The target was YciE from Chryseolinea, a ferritin-like metal-binding protein; the chain modelled may be only one domain of it.

Target sequence: MKYNINSLEEALVVELGTLYQAEAKLKEGLSKMTAIIHSARLRDILKRYLESCDPKRTKIDRVFSYLNREPRSCHTHVVDELINELYNRVQYAHDPAVLDHVFVGELLRISQYKASAYEASLNYVETLGLETPAALLETIVHWEKNNERELLELFFHEWTEERVLL

The site lay on helical residues G29, K32 to I36, R43, N84, Y87, N88, V90, Q91, P96 and L99, and on loop residues I37, H38 and A93 to D95. It combined a greasy surface (M33, I36, Y87, P96, L99) with polar side chains, exposed backbone and a basic residue, R43. The binder was a nanobody, numbered here sequentially along its chain, and it met the site with all three of its CDR loops. The structures and binding effects described below were all computed; none was measured.

Starting binder, the first template: QVQLVESGGGSAQPGGSLRLSCAVSGSIDSILRVGWFRQAPGKQRELVARILTPVDNANYADSVKGRFTISRDNGWNTVYLQSNSLKPEDSAVYYCNVETINRAANRIDSYWGQGTQVTVSS

A model of the two together, with the target as the first chain:
């Protein structure tokens, strides 16, 4: 299907349709990766992050319902490539601490991509004056920024305090 | 401990095919990666193909992309390398490799098979 983006509502529909599919792909693509992570803190962060994917999809469904729209089939090229890069980097990590570091770095990129995309969607609904969709998307943006903060905190805690592993 | 036994090596003509097998036994919990390496006389052992097991994601050396396919059975008891369009430069001893996560020792452990010879005629 070819897209025409001639309004902020169409831009919103395309962005949220992409994010809707991306959440499902992320959950499926990373759900079994906890088995190879050494850090218990990272495993916990990842589990909670993936558990949030379905609630995000539910909020997106509510936004589409508000617009009297259905999610369209959308390409997820960016998140697909980010997940594939994560797999590729992990393939070459031969030390558990290095593997965890690489995993966090790639997961942080995924989180930042999604946060940026949800922020754009939030801007569209605010500009359109859609208060209930804005509240739903603000909650998702908050969740994404919290995950980013936890990942950055892990970088500092894992490598700069009381652990001389590298 | 993990034990690995390769089979399926032999001689082939250029353009031919061989299917290598690796029987995996022992404790197979916490398997991170499984794959195939090869070593020709006078050369270093090199990666051929590898699967990141939790997500079943395969990676290949550039020299074998499109010609070789790594696969496995559902239980990870056998790992295969389907080697098509064989060339003389594919002649080598092929080794099965399994790597596991040892959380208690904070280490990735690596296990190797005995190797199986593949010889492609000049």
């Amino acid at each position: 299907m070819k897209y025409n983006i001639n309004s902020l509502e169409e831009a919103l529909v395309v962005e949220l349709g992409t994010l809707y599919q991306a959440e499902a792909k992320l959950k499926e693509g990373l759900s079994k990766m906890t088995a190879i992570i050494h850090s218990a803190r990272l495993r916990d962060i990842l589990k909670r992050y993936l558990e949030s994917c379905d609630p995000k999809r539910t909020k997106i469904d509510r936004v589409f319902s508000y617009l009297n729209r259905e999610p369209r089939s959308c390409h997820t090229h960016v998140v697909d490539e980010l997940i594939n890069e994560l797999y590729n980097r992990v393939q070459y990590a031969h030390d558990p601490a290095v593997l965890d570091h690489v995993f966090v770095g790639e997961l942080l990129r995924i989180s930042q991509y999604k946060a940026s995309a949800y922020e754009a969607s939030l801007n569209y609904v605010e500009t359109l004056g859609l208060e209930t969709p804005a509240a739903l998307l603000e909650t998702i943006v908050h969740w994404e920024k919290n995950n980013e903060r936890e990942l950055l905190e892990l970088f500092f805690h894992e490598w700069t305090e009381e652990r001389v592993l590298l | 401990q993990v034990q690995l036994v390769e089979s399926g090596g032999g001689s082939a003509q250029p353009g031919g095919s061989l299917r290598l097998s690796c029987a995996v036994s022992g404790s197979i919990d916490s398997i991170l990666r499984v794959g195939w390496f090869r070593q020709a006389p006078g050369k270093q052992r090199e990666l051929v193909a590898r699967i990141l097991t939790p997500v079943d994601n395969a990676n290949y050396a550039d020299s074998v992309k499109g010609r070789f396919t790594i696969s496995r059975d559902n239980g990870w008891n056998t790992v295969y390398l389907q080697s098509n369009s064989l060339k003389p430069e594919d002649s080598a001893v092929y080794y099965c490799n399994v790597e596991t996560i040892n959380r208690a020792a904070n280490r990735i452990d690596s296990y190797w098979g005995q190797g199986t010879q593949v010889t492609v005629s000049s």

### Mutant 1: R50->N, L52->I, V55->A, E99->D

Three replacements fell in CDR2 and one in CDR3. In the template, binder R50 hydrogen-bonded to the backbone of target Q91, L52 packed against target M33, Y87, V90 and Q91, and V55 sat on M33 and Y87. E99 only grazed target H94. The mutant was predicted to bind worse, and the template was kept. The modelled pose shifted: N50 and D99 held no lasting contact, I52 met only I36, and A55 merely brushed A93 and H94. The smaller side chains at 50 and 55 probably gave CDR2 less to hold on with, though the shared effect cannot be divided among the four.

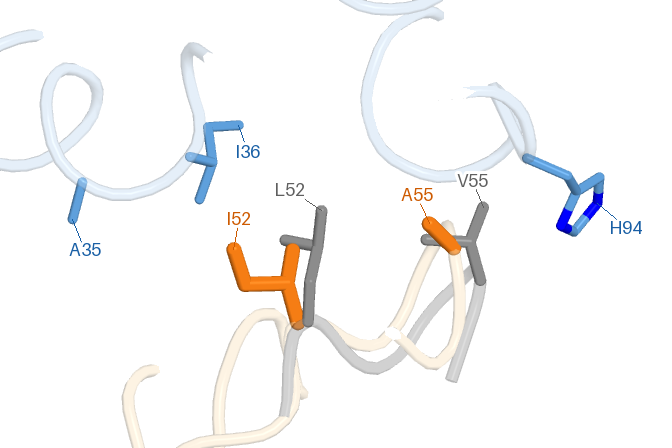
L52->I and V55->A near target A35, I36 and H94, with the old side chains in gray, the new ones in orange and the target in blue. These views use one predicted model apiece and draw its polar contacts as dashes; the discussion ignores those that don't recur across predictions.

### Mutant 2: L32->Q, I108->K

L32, in CDR1, packed on target I36 and L99, while I108, in CDR3, rested against target H94, D95 and P96. Both greasy side chains were exchanged for polar ones, lysine also bringing a positive charge. This was a far poorer predicted binder, so the template stood. The model could not place the mutant reliably, which leaves its new contacts unknown. A likely reason is that polar groups were a poor match for the greasy surface beneath L32 and I108.

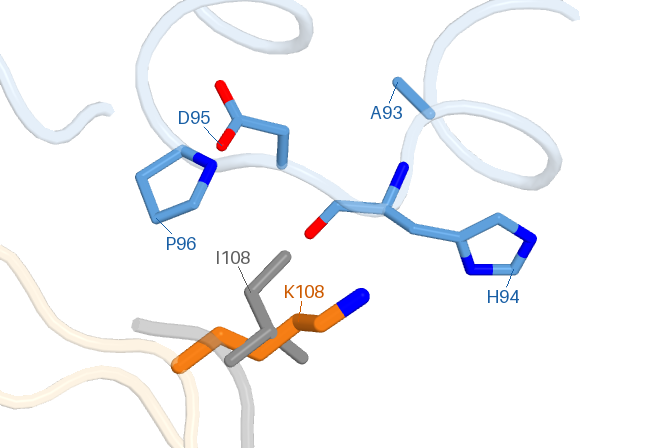
I108->K beside target A93, H94, D95 and P96.

### Mutant 3: L32->F, R50->S, N59->D, N106->L

Here L32 became a larger aromatic residue, and R50 lost the long, charged side chain that reached the backbone of target Q91. N59, which hydrogen-bonded to target Y92, gained a negative charge. N106 of CDR3, which both hydrogen-bonded to and packed on target H38, became greasy. Predicted binding was much worse, and the template did not change. No dependable placement emerged, so the contacts cannot show which replacement did the harm. Serine was probably too short to replace R50's hydrogen bond.

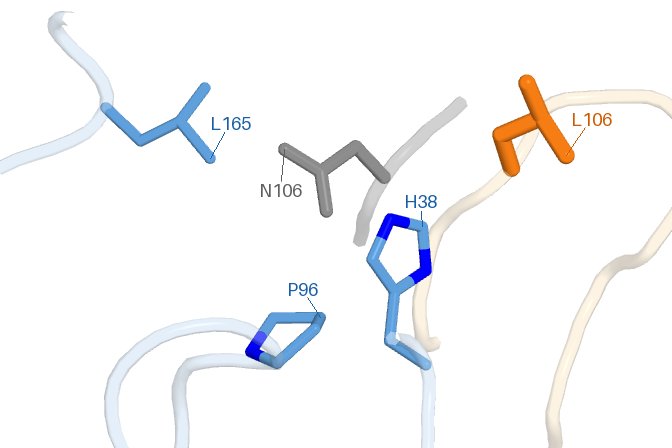
N106->L beside target H38, P96 and L165.

### Mutant 4: R50->Y, I51->W, P54->H, A58->L

All four positions lay in CDR2. R50 held the backbone of target Q91, P54 packed on target K32 and I36, I51 made only slight contact with Q91, and A58 had no steady partner. The mutant was predicted to bind far worse than the template, which was retained. Its pose was too uncertain to read. Adding this much bulk to one loop may have disturbed its fit, but the individual contributions remained tangled.

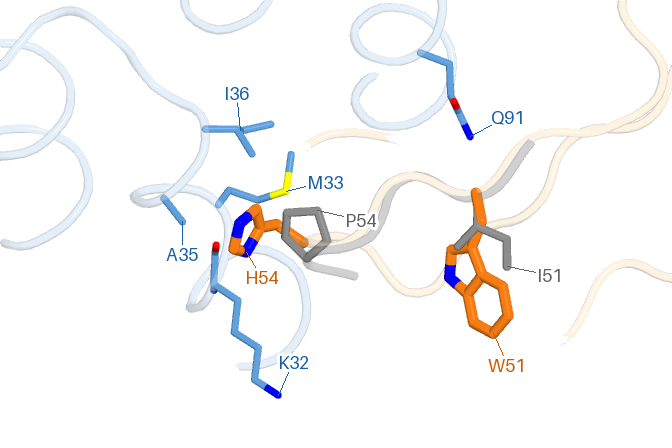
I51->W and P54->H near target K32, M33, A35, I36 and Q91.

### Mutant 5: L52->F, P54->L, V55->T, A58->I

CDR2 was altered again, this time through the residues that covered target M33, Y87, V90 and Q91 (L52), K32 and I36 (P54), and M33 and Y87 (V55). A58 still touched nothing steadily. The outcome was a large predicted loss of binding, and the template went forward unaltered. The new contacts could not be trusted. Since F52, L54 and I58 kept a greasy character, greasiness alone was evidently not enough; the changed sizes and shapes may have fitted poorly.

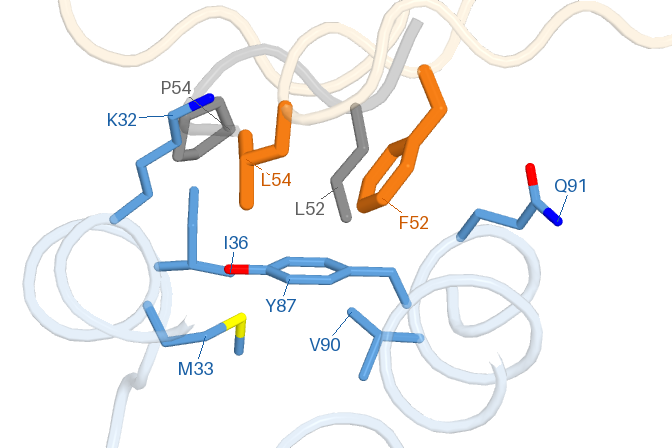
L52->F and P54->L near target K32, M33, I36, Y87, V90 and Q91.

### Mutant 6: I51->W, P54->W, N59->L, I108->H

Two tryptophans entered CDR2, at I51, which lightly touched target Q91, and at P54, which packed on target K32 and I36. N59 gave up the side chain that hydrogen-bonded to target Y92, and I108 gave up its greasy contact with H94, D95 and P96. As a predicted binder the mutant was much poorer, and the template remained in place. Again the model settled on no reliable arrangement. Crowding by the two large aromatic rings is a plausible cause, but not an isolated one.

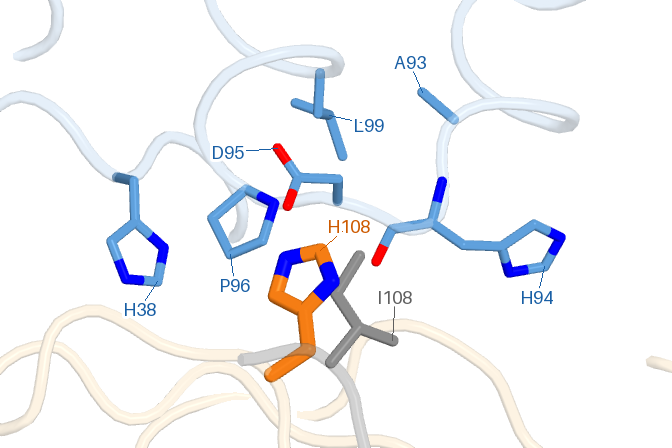
I108->H near target H38, A93, H94, D95, P96 and L99.

### Mutant 7: R33->S, L52->S, V55->F, R103->Y

R33, in CDR1, hydrogen-bonded to the backbone of target V90, Q91 and A93 and packed on Q91. R103, in CDR3, did the same for the backbone of target T34, A35 and I37, despite lying close to the like-charged R43. L52 and V55 covered the M33 and Y87 surface. With all four replaced, predicted binding fell sharply, and the template was not displaced. The resulting pose was unclear. Serine at 33 was probably too short to keep the arginine's hydrogen bonds.

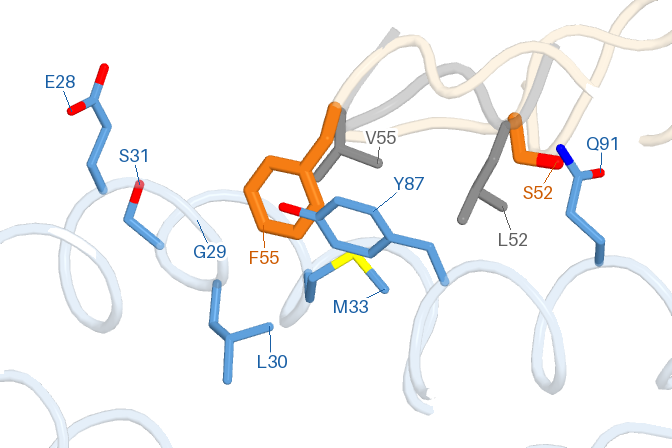
L52->S and V55->F near target E28, G29, L30, S31, M33, Y87 and Q91.

### Mutant 8: N57->Q, I101->L, R103->L, R107->L

N57, in CDR2, packed on target Y87 and formed a backbone hydrogen bond to Q91. In CDR3, I101 packed on target I36, R103 held the backbone of T34, A35 and I37, and R107 just reached P96. The mutant was predicted to bind worse, so the template was kept. Q57 and L107 reproduced the old contacts, and L101 added P96 to I36. L103, however, packed only on H38, and unchanged N106 lost its hydrogen bond to H38. The likeliest cost was at 103, where leucine could not form the arginine's side-chain hydrogen bonds.

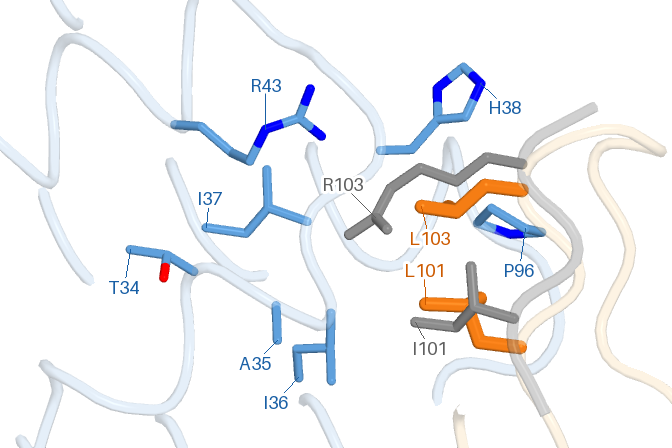
I101->L and R103->L near target T34, A35, I36, I37, H38, R43 and P96.

### Mutant 9: I101->L, N106->A

The leucine at 101 was tried again, now with R103 left intact. Beside it, N106, which hydrogen-bonded to and packed on target H38, was cut back to alanine. This mutant was a better predicted binder and became the new template. L101 packed on both I36 and P96, A106 lightly touched H38 and P96, and R103 now also packed on R43. Broader greasy contact from L101 may have outweighed the lost hydrogen bond, although the two replacements were not tested apart.

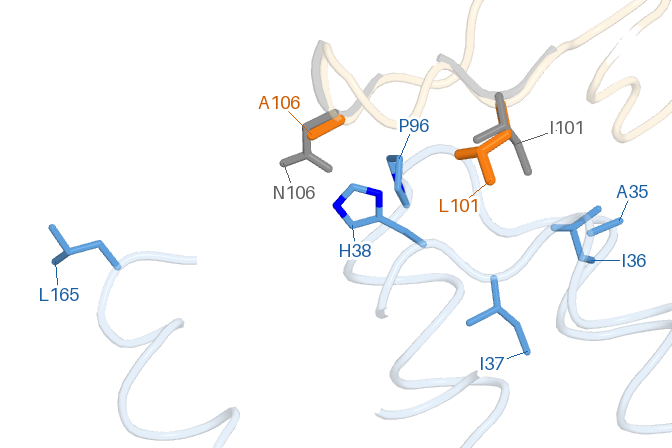
I101->L and N106->A near target A35, I36, I37, H38, P96 and L165.

### Mutant 10: R33->Q, R50->W

Both arginines met the same stretch of target: R33 hydrogen-bonded to the backbone of V90, Q91 and A93, R50 to that of Q91, and both packed on Q91. The double mutant was predicted to bind far worse, leaving the mutant 9 template in force. Its new contacts could not be assigned with confidence. Two long, charged hydrogen-bonding side chains had gone, and tryptophan in particular was a bulky, poor substitute.

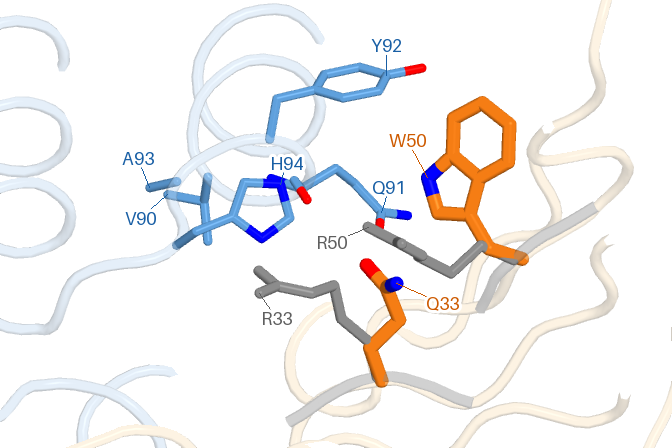
R33->Q and R50->W near target V90, Q91, Y92, A93 and H94.

### Mutant 11: R50->L, N57->V

R50 was replaced once more, this time by a greasy residue of moderate size. N57, which packed on target Y87 and hydrogen-bonded through its backbone to Q91, became valine. Predicted binding was essentially unchanged, and the template was retained. L50 still packed on Q91 and V57 on Y87, but both hydrogen bonds to Q91 vanished, as did L32's contact with L99. New hydrogen bonds from R33 and E99 to target H94 may have made up the difference.

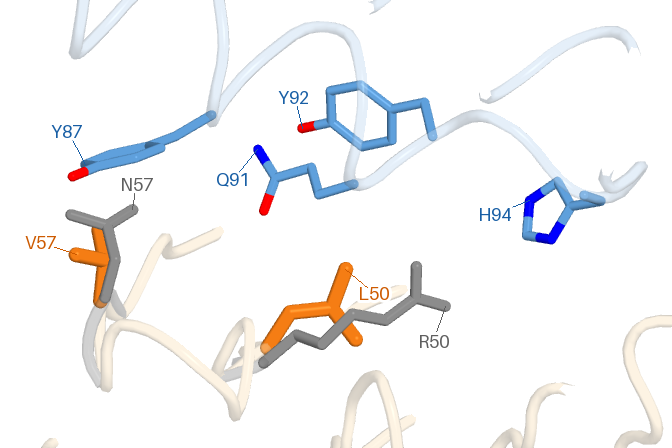
R50->L and N57->V near target Y87, Q91, Y92 and H94.

### Mutant 12: I28->L, S30->R, I31->L, N57->F

The three CDR1 residues had no steady contact with the target, whereas N57 packed on Y87 and hydrogen-bonded through its backbone to Q91. This mutant was predicted to bind better and was adopted as the template. F57 kept both contacts and added target N88, while unchanged N59 exchanged its hydrogen bond to Y92 for ones to N88 and Q91. R30 and L31 only skimmed A35 and I36, and L28 touched nothing. The larger aromatic surface at 57 offers the clearest explanation, though not a proven one.

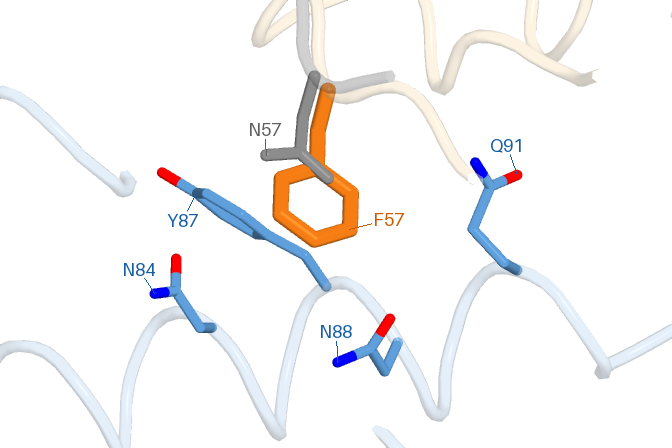
N57->F near target N84, Y87, N88 and Q91.

### Mutant 13: R30->W, V55->Q

R30, new to the template, scarcely touched target A35. V55 packed on M33 and Y87. Their replacement gave a much poorer predicted binder, and the template stayed as it was. The pose could not be resolved. Polar glutamine probably suited the greasy M33 and Y87 surface less well than valine, but any part played by W30 could not be separated.

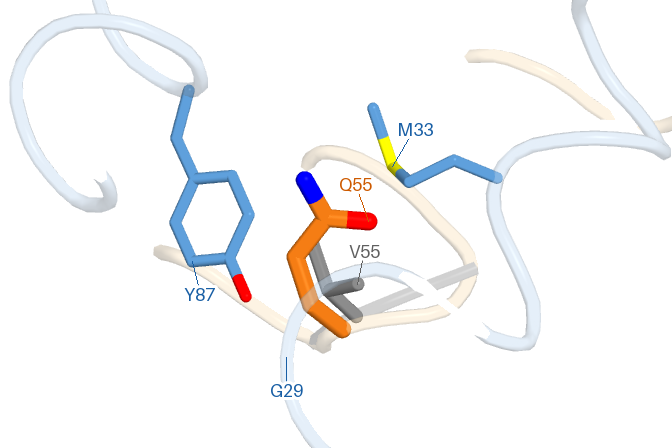
V55->Q near target G29, M33 and Y87.

### Mutant 14: L101->W, R103->D

L101 packed on target I36, I37, H38 and P96. R103 hydrogen-bonded to the backbone of T34 and I37 and packed on H38 and R43. The mutant was predicted to bind worse, and the template was not replaced. W101 stayed on I36, H38 and P96 and gained a hydrogen bond to the backbone of I36, and R30 gained one to that of A35. D103 held nothing steadily, while L32 lost L99 and I108 lost D95. The short aspartate probably could not span the distance that arginine had, even with oppositely charged R43 nearby.

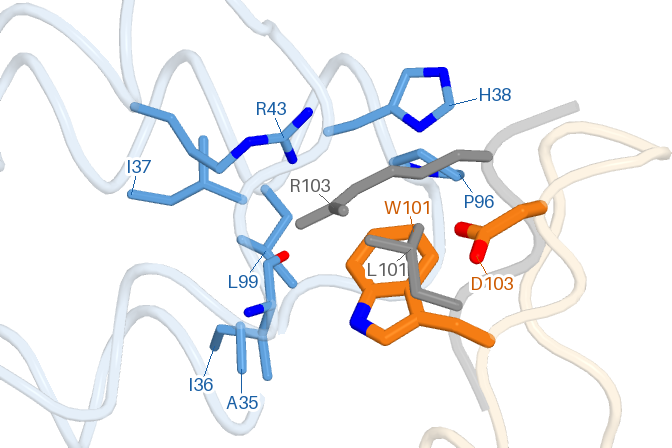
L101->W and R103->D near target A35, I36, I37, H38, R43, P96 and L99.

### Mutant 15: L32->M, T53->A

L32 packed on target I36 and L99, and T53, in CDR2, had no steady partner. The pair was predicted to bind better, and the mutant became the template. M32 packed on I36 alone, and A53 still touched nothing. The contacts therefore do not account for the gain.

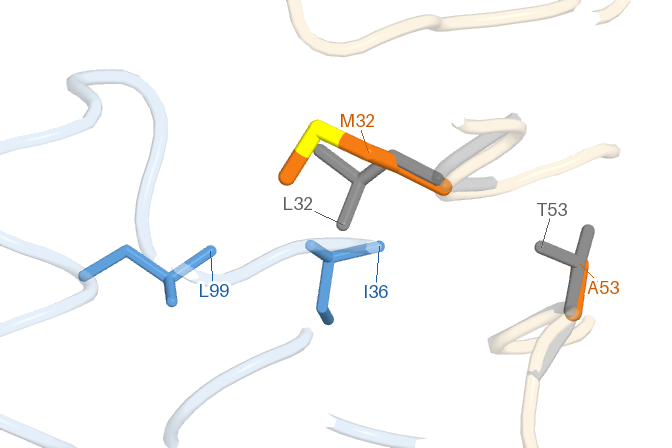
L32->M and T53->A near target I36 and L99.

### The final binder and what the site favored

The last mutant was the best design overall, a far better predicted binder than the starting nanobody.

Final binder: QVQLVESGGGSAQPGGSLRLSCAVSGSLDRLMRVGWFRQAPGKQRELVARILAPVDFANYADSVKGRFTISRDNGWNTVYLQSNSLKPEDSAVYYCNVETLNRAAARIDSYWGQGTQVTVSS

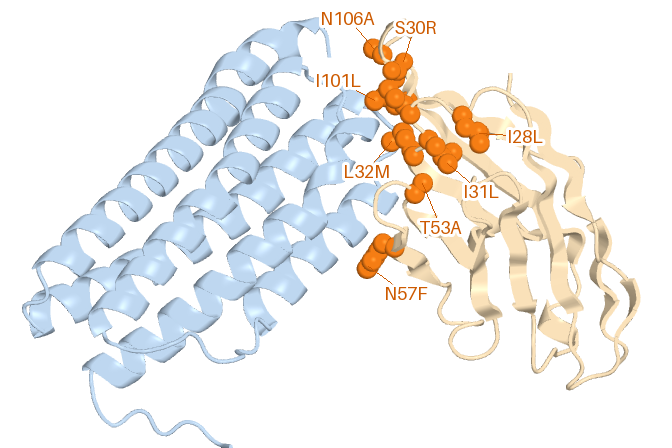
The whole final complex, with the target in pale blue, the binder in pale orange and the side chains that differ from the start as orange spheres.

The predictions favored long, hydrogen-bonding arginines where the target exposed its backbone. R33 served V90 and A93, and R103 served T34 and I37; every mutant that replaced either was predicted to bind worse, always alongside other changes. R50 served Q91 but was less strictly needed, since leucine there, paired with N57->V, left the prediction level.

Greasy side chains of the right size were favored over M33, I36, Y87 and P96. L52, P54 and V55 filled this role in CDR2, and no mutant that altered them was predicted to improve. Position 101 favored leucine over the original isoleucine when paired with N106->A, and I108 was best left greasy. Position 32 accepted methionine, whereas the mutants carrying glutamine or phenylalanine fared far worse. At 57, an aromatic residue over Y87 and N88 looked favorable.

What the predictions advised against was polar or charged replacement on the greasy patch, short side chains in place of R33 or R103, and tryptophan at 51, present in two mutants that fared far worse. Because replacements were always made together, these remain leanings of the model, not proven rules for single residues.